Interviewer: The target is a Knr4/Smi1-like domain-containing protein: MISIKEFIEWAKASCWNIKENEKCDVNLSNEVRERYKAIPYEYFEFLKQVKQCISSNEKSWFLCEEEYDGKSDIVFKWNEFEILSLEAAGDDSEWKNEIKNWWNRYFPILISVDNGYSFYAIDMESENGTIVYGCEPEFEEVDAAADNFIEFLQMIVNMERQL

The starting minibinder is: SHFLPKLFVEYMKTIKRHKHTLRKLKAAGKTGSAEYIATAAALPIYERLYADTVAEVQARGGYFRDHRQ

This is the structural model for those sequences.
């Protein structure tokens, strides 16, 4: 199973745009930390080590501290799919609450515009931080993609090595 | 939000509203109602329009990084 350091080395060798965090430190906003309690250890360790991680074709990117804080040079917001769903709900407060509760469970960690709009998220209600996949147009419908964050990193490496 | 094409956002929101309406009417036992039938018939039209818009965005490169401006 791949380590975070091995993934970083693989990403550099694969021409991904990756920036390491020199101080291995991350400060998530109080809003994010209150909303997504008990972030899985491996994902928090990834955030401490990685400031930016964008695929080689620039169509997929991990959400890092700057994306969550709105300070990224990527204009697609970390919660863009939630915002779009809330806009669709308009003044329907019951539906808006359902949307907010749904996204309180699913913490987005990677966004892709490759083959349409999609995301991977951590299921915060799962025992081991199951990674789920969702795509447009109905983002609030997901499938299991990986058993945990480390398996998710391994899945990315395996997909990029396909021949 | 303004980096997304207007039609992409419009069709996505319309699809979400139609699906929500169908879900509510089904939970209320109203799948035989005129509203349910009309909404169910309209949904695949918007899904097709949405798919065409996604294909256009992908053909144009679909990038959302600000540094390329």

Designer: Every effect rests on a prediction of the interface, so structures and outcomes alike are computed, not measured.

Interviewer: True or false: with p.Phe8Trp/p.Gln58Tyr, the binder holds the target less well than the starting design.

Designer: False; predicted binding is about level. Trp8 keeps the contact with target Tyr117 and adds a hydrogen bond to target Glu136, while binder position 58 loses target Asn115. Neither substitution is kept.

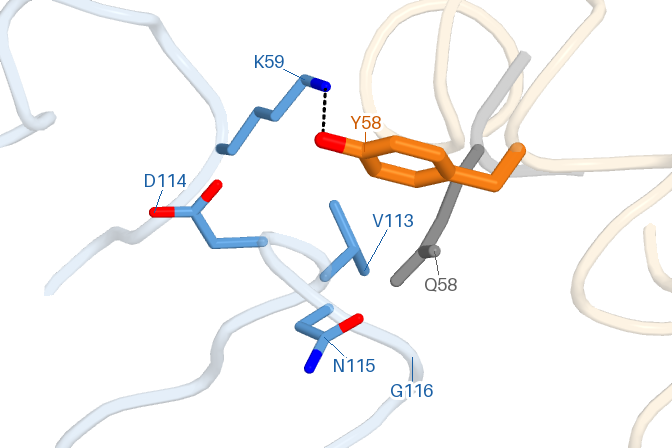
The p.Gln58Tyr site, with the old side chain gray, the new one orange, and target residues including Val113, Asp114 and Asn115 blue. In every panel, a dashed line is a polar contact in that particular model; the text counts only contacts that most of the models share.

Interviewer: Does p.Lys13Val/p.Phe64Lys weaken or strengthen the grip?

Designer: Neither, in the prediction. Val13 still touches target Glu87 and Ala88 but cannot form the salt bridge, and Lys64 gives up target Phe76, Val113 and Tyr117. New contacts elsewhere may compensate. The starting design stays.

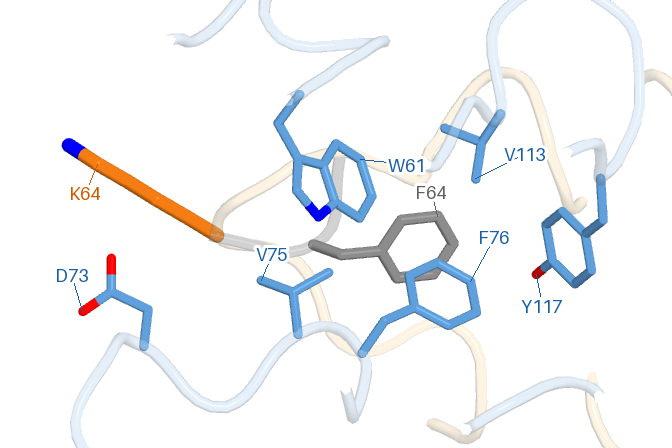
Substitution p.Phe64Lys, with target Asp73, Phe76, Val113 and Tyr117.

Interviewer: What happens with p.Phe8Pro/p.Ile15Arg?

Designer: Predicted binding stays level, so neither is kept. The pose shifts and Pro8 loses target Tyr117, while Arg15 rests against target Pro137 as isoleucine does.

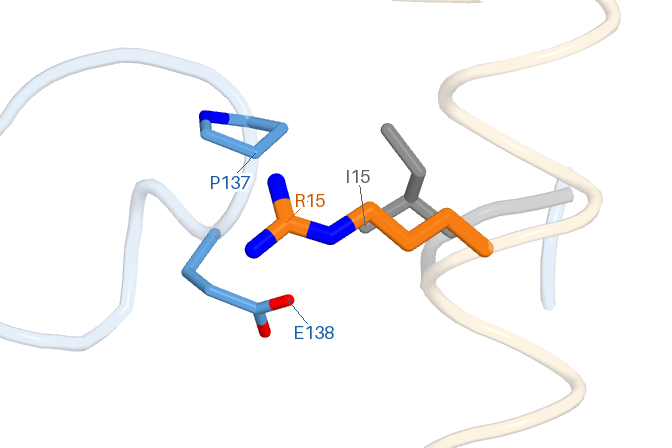
Substitution p.Ile15Arg, with target Pro137 and Glu138.

Interviewer: Should the p.Phe3Leu variant bind worse?

Designer: No, it is expected to bind about the same, and is set aside. Leucine loses the ring's contacts with target Val75, Phe76 and Glu80, suggesting they contribute little.

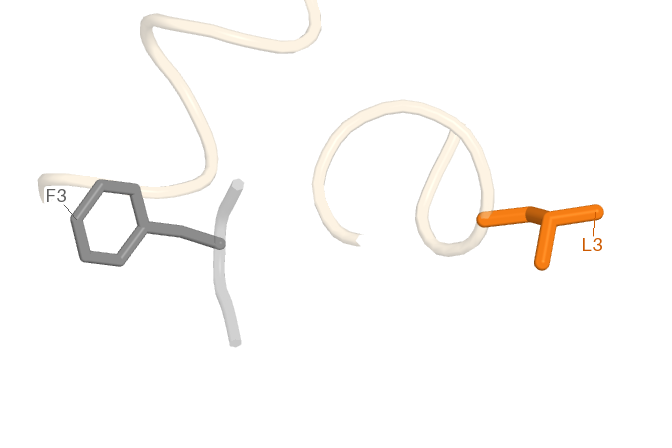
Substitution p.Phe3Leu, with the old binder laid onto the new pose and no target residue close enough to draw.

Interviewer: True or false: p.Phe8Tyr loosens binding.

Designer: False; modelled binding is much the same. The ring still meets target Tyr117, and the added hydroxyl allows a hydrogen bond to target Glu136. As with tryptophan, that bond brings no evident gain, and binder Phe8 stays.

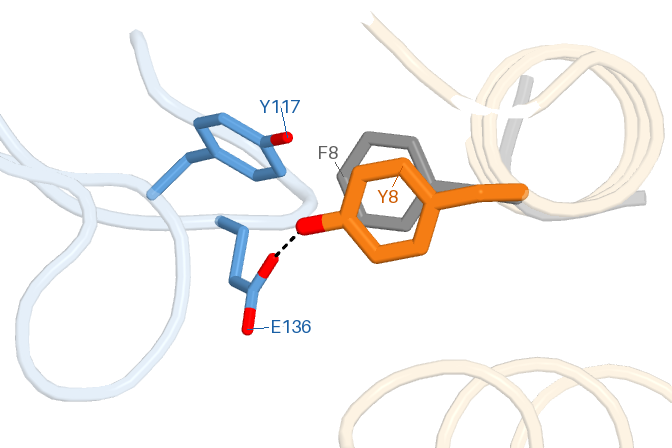
Substitution p.Phe8Tyr, with target Tyr117 and Glu136.

Interviewer: Does p.Leu4Tyr/p.Lys16Glu strengthen or weaken the hold?

Designer: It greatly weakens the predicted hold, and both are dropped. Binder Lys16 forms a salt bridge with target Glu140 and a hydrogen bond to the backbone of target Pro137. Glutamate loses both and puts negative charge beside that same Glu140. Repulsion is a plausible cause, but Tyr4 also loses target Tyr117, so the effects cannot be separated.

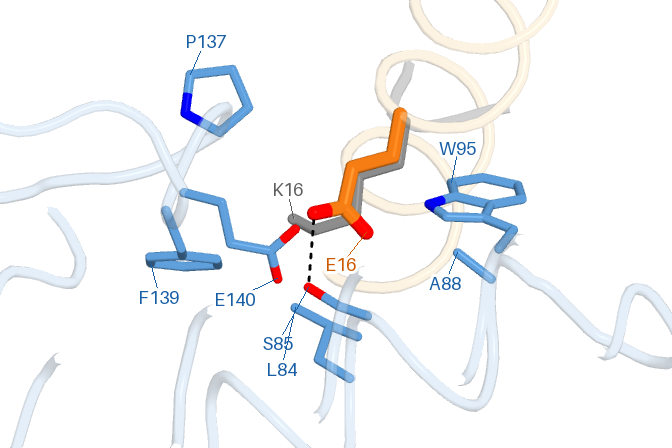
Substitution p.Lys16Glu, with target Ser85, Trp95, Pro137 and Glu140.

Interviewer: What becomes of binding with p.Arg17Pro/p.Gln58Met?

Designer: It is predicted to deteriorate, so neither is kept. Pro17 loses arginine's hydrogen bond to the backbone of target Ala88, Met58 only grazes target Asn115, and the pose shifts. Proline may distort the binder's first helix, though this round does not isolate it.

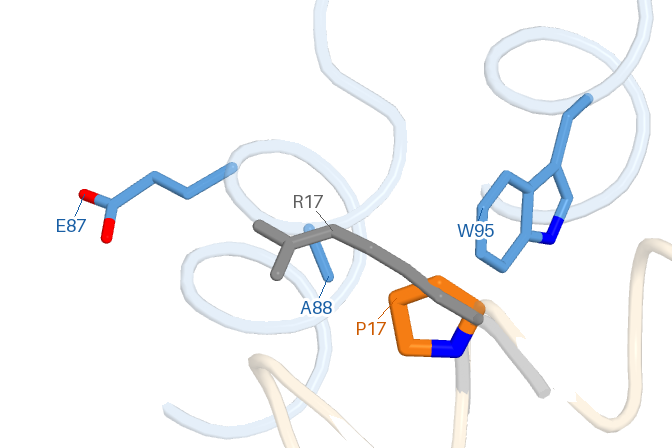
Substitution p.Arg17Pro, with target Glu87, Ala88 and Trp95.

Interviewer: Should p.Val9Met/p.Val54Tyr bind worse than the starting design?

Designer: No, the prediction is about the same. Met9 reaches target Tyr117, and Tyr54 hydrogen-bonds to target Asn115 and Gly116. In the shifted pose, binder Phe3 and Leu4 lose contacts, perhaps cancelling the gains. Neither carries forward.

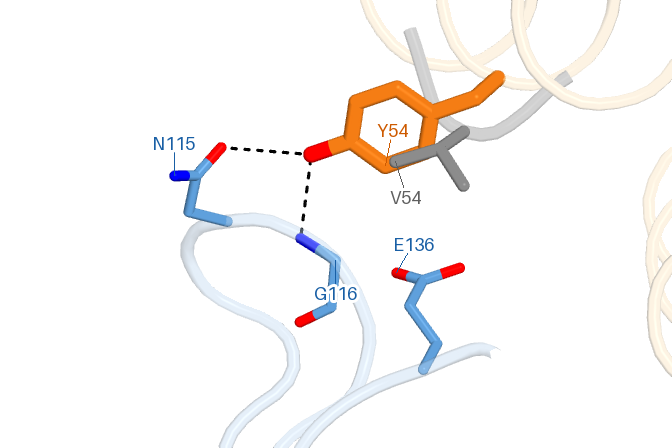
Substitution p.Val54Tyr, with target Asn115, Gly116 and Glu136.

Interviewer: True or false: with p.Tyr50Lys, the binder no longer binds as well.

Designer: False; it is predicted to bind far better. On the binder's second helix, tyrosine lies against target Glu136 and Pro137, whereas lysine forms a salt bridge with that glutamate. The pose shifts, and binder Phe8 gains target Gly116 and Glu136. A positive charge probably suits this acidic loop better than a neutral ring. This becomes the best design so far.

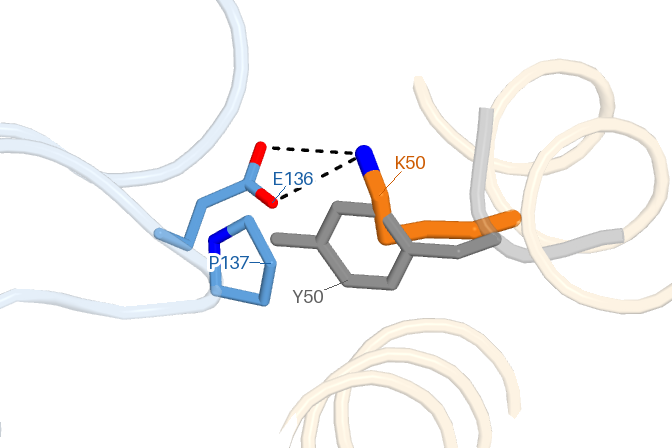
Substitution p.Tyr50Lys, with target Glu136 and Pro137.

Interviewer: Does adding p.Gly62Leu/p.His67Phe weaken or strengthen that design's grip?

Designer: Neither; the computed grip is essentially unchanged. Leu62, in a loop, finds no lasting partner, and Phe67 loses histidine's hydrogen bond to target Ser72. Both are left behind.

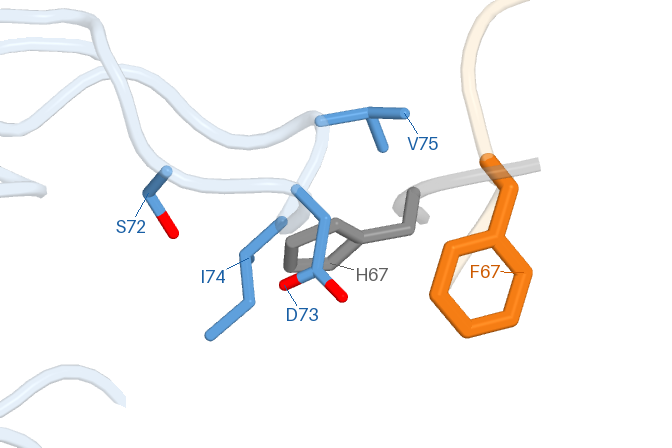
Substitution p.His67Phe, with target Ser72, Asp73, Ile74 and Val75.

Interviewer: What happens when the binder carries p.His20Leu?

Designer: Predicted binding deteriorates sharply, so binder His20 stays. It sits on the first helix against target Trp95. With leucine the binder cannot be placed reliably, so there are no new contacts to explain the drop.

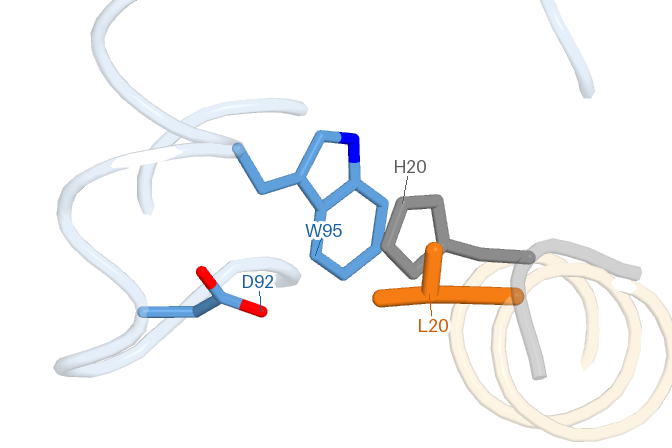
Substitution p.His20Leu, with target Asp92 and Trp95.

Interviewer: Should p.Tyr63Asp/p.Phe64Leu bind worse than the best design so far?

Designer: No, it is expected to bind better. Asp63 gives up tyrosine's contacts, including hydrogen bonds to target Gln52 and Glu67. Binder position 64 moves from target Ile54 and Glu58 to Gly116 and Tyr117, bonding to the latter through its own backbone. In the shifted pose, binder Arg65 settles against target Trp61 and Phe76. This end of the binder may fit better, though neither substitution can take sole credit. Both join Lys50 in the best design so far.

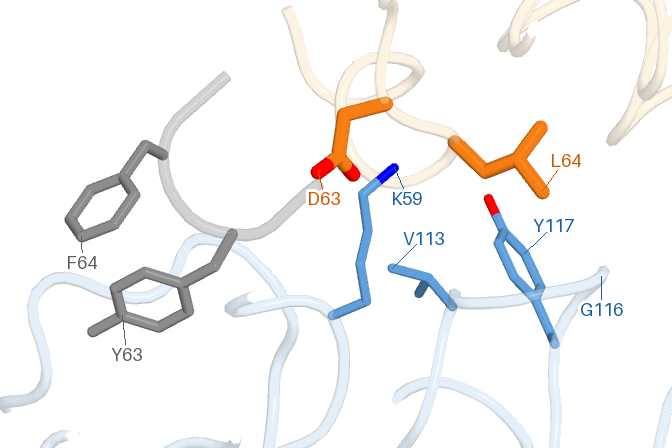
Substitutions p.Tyr63Asp/p.Phe64Leu, with the old binder laid onto the new pose, and target Lys59, Val113, Gly116 and Tyr117.

Interviewer: True or false: p.Ile15Val makes that design bind less well.

Designer: False; it binds about as well in the prediction. The smaller valine still reaches target Pro137, and is not adopted.

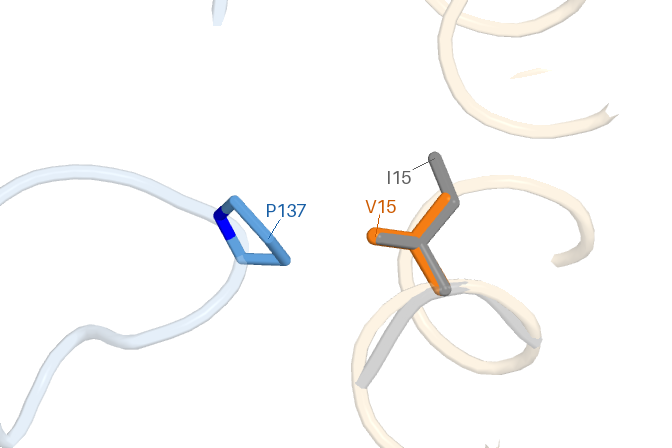
Substitution p.Ile15Val, with target Pro137.

Interviewer: Does p.Met12Leu tighten or loosen the grip?

Designer: Neither, as modelled. Leucine keeps target Tyr117 and Phe139 but loses Leu84, Glu136 and Pro137. Hydrophobic contact with the aromatic rings may be enough. Binder Met12 stays.

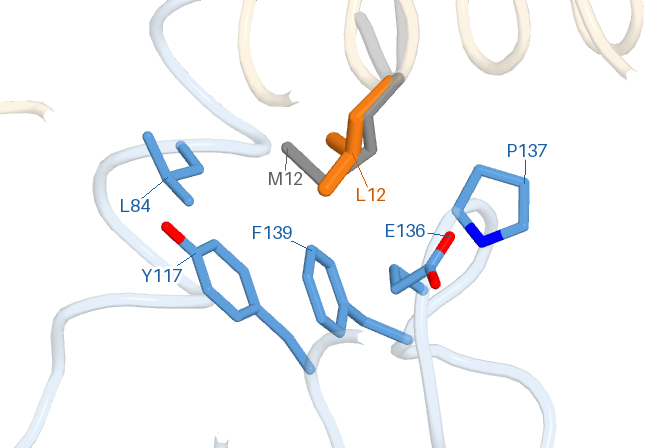
Substitution p.Met12Leu, with target Leu84, Tyr117 and Phe139.

Interviewer: How does binding respond to p.Lys16Asn/p.Lys19Arg?

Designer: It is predicted to stay level. Asn16 loses the salt bridge to target Glu140 but keeps the hydrogen bond to the backbone of target Pro137. Arg19 gains a salt bridge with target Glu138, which may compensate. Neither is kept.

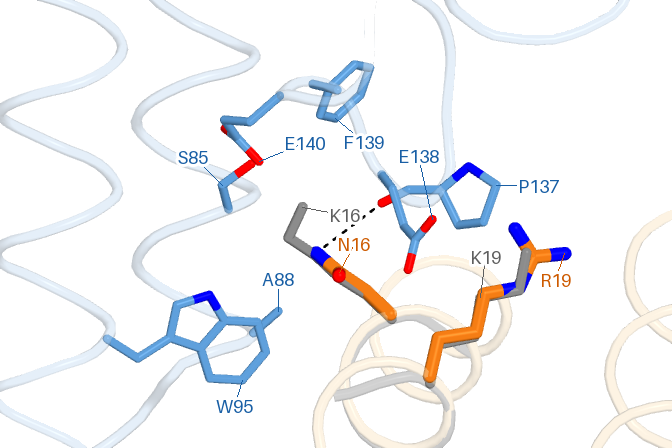
Substitutions p.Lys16Asn/p.Lys19Arg, with target Pro137, Glu138 and Glu140.

Interviewer: Should the p.Arg23Asn variant bind worse?

Designer: No, similar binding is expected. Asn23 loses the salt bridge with target Glu138, but binder Lys19 takes it up, perhaps covering the loss. Binder Arg23 stays.

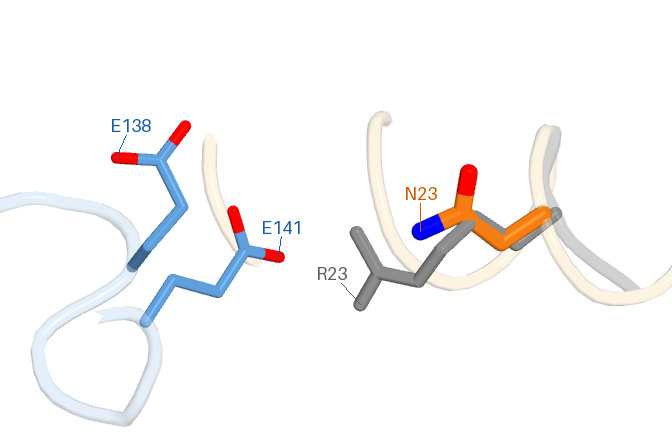
Substitution p.Arg23Asn, with target Glu138 and Glu141.

Interviewer: True or false: p.Met12Ile/p.His20Val reduces binding.

Designer: False; computed binding is about equal, and neither is adopted. Ile12 keeps methionine's partners except target Leu84, and Val20 still touches target Trp95. So histidine is not indispensable at binder position 20, at least in this design, and the leucine result remains unexplained.

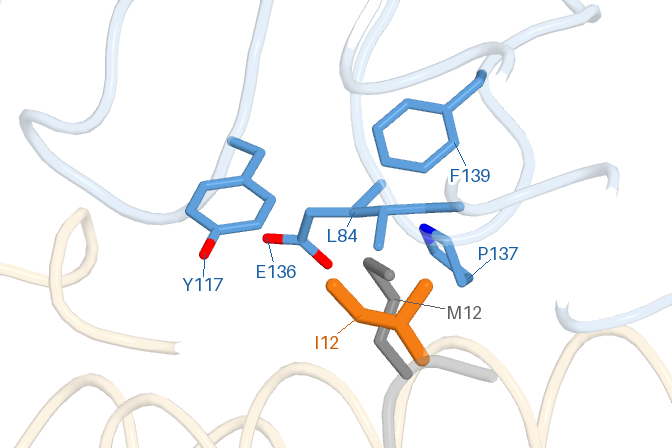
Substitution p.Met12Ile, with target Leu84, Tyr117 and Phe139.

Interviewer: Does p.Lys13Ile/p.Lys16Val weaken or strengthen the hold?

Designer: Neither; the predicted hold hardly changes. The salt bridges to target Glu87 and Glu140 disappear, and Val16 touches only target Pro137. Binder Arg17 gains a hydrogen bond to the backbone of target Glu87, and binder Lys19 pairs with target Glu138, possibly making up the difference. Neither substitution is kept.

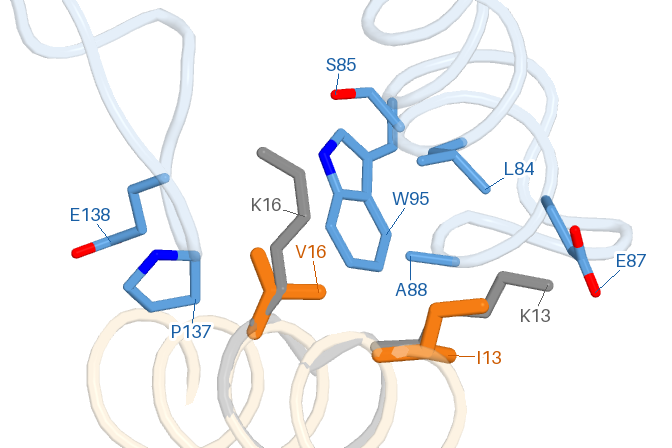
Substitutions p.Lys13Ile/p.Lys16Val, with target Glu87, Ala88, Trp95 and Pro137.

Interviewer: Which design is best overall?

Designer: The one carrying p.Tyr50Lys/p.Tyr63Asp/p.Phe64Leu, which has a confidently modelled interface and is predicted to bind far better than the start: SHFLPKLFVEYMKTIKRHKHTLRKLKAAGKTGSAEYIATAAALPIYERLKADTVAEVQARGGDLRDHRQ

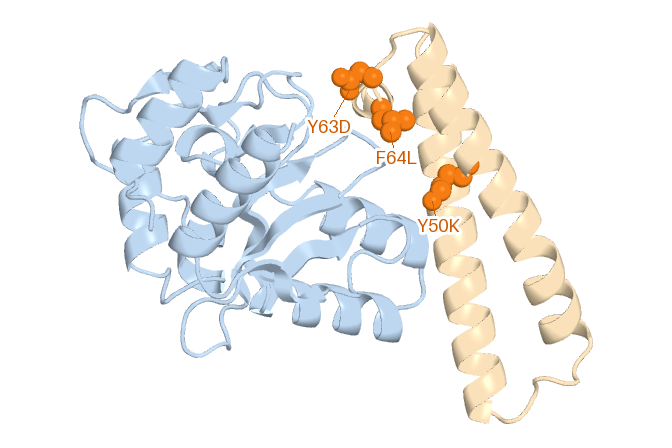
The whole final complex, with the target pale blue, the binder pale orange, and side chains that differ from the start as orange spheres.

Interviewer: What does this target want from a binder?

Designer: The predictions favor positive charge facing the target's acidic loop, most clearly binder Lys50 against target Glu136. Binder Lys16, Lys19 and Arg23 line the same loop, where single salt bridges seem replaceable.

Along the first helix, the favored design has an aromatic ring at position 8 against target Tyr117, though that contact appears dispensable, and a hydrophobic side chain at 12 against target Tyr117 and Phe139. Binder Arg17 and His20 meet target Trp95. Near the binder's far end, the predictions favor Asp63 and Leu64 together, with the leucine on target Gly116 and Tyr117, and binder Arg65 on target Trp61 and Phe76.

They disfavor leucine at binder position 20. Glutamate at 16 and proline at 17 also look worth avoiding, though each appears only alongside another substitution. Extra hydrogen bonds from binder positions 8 and 54 come with no predicted gain.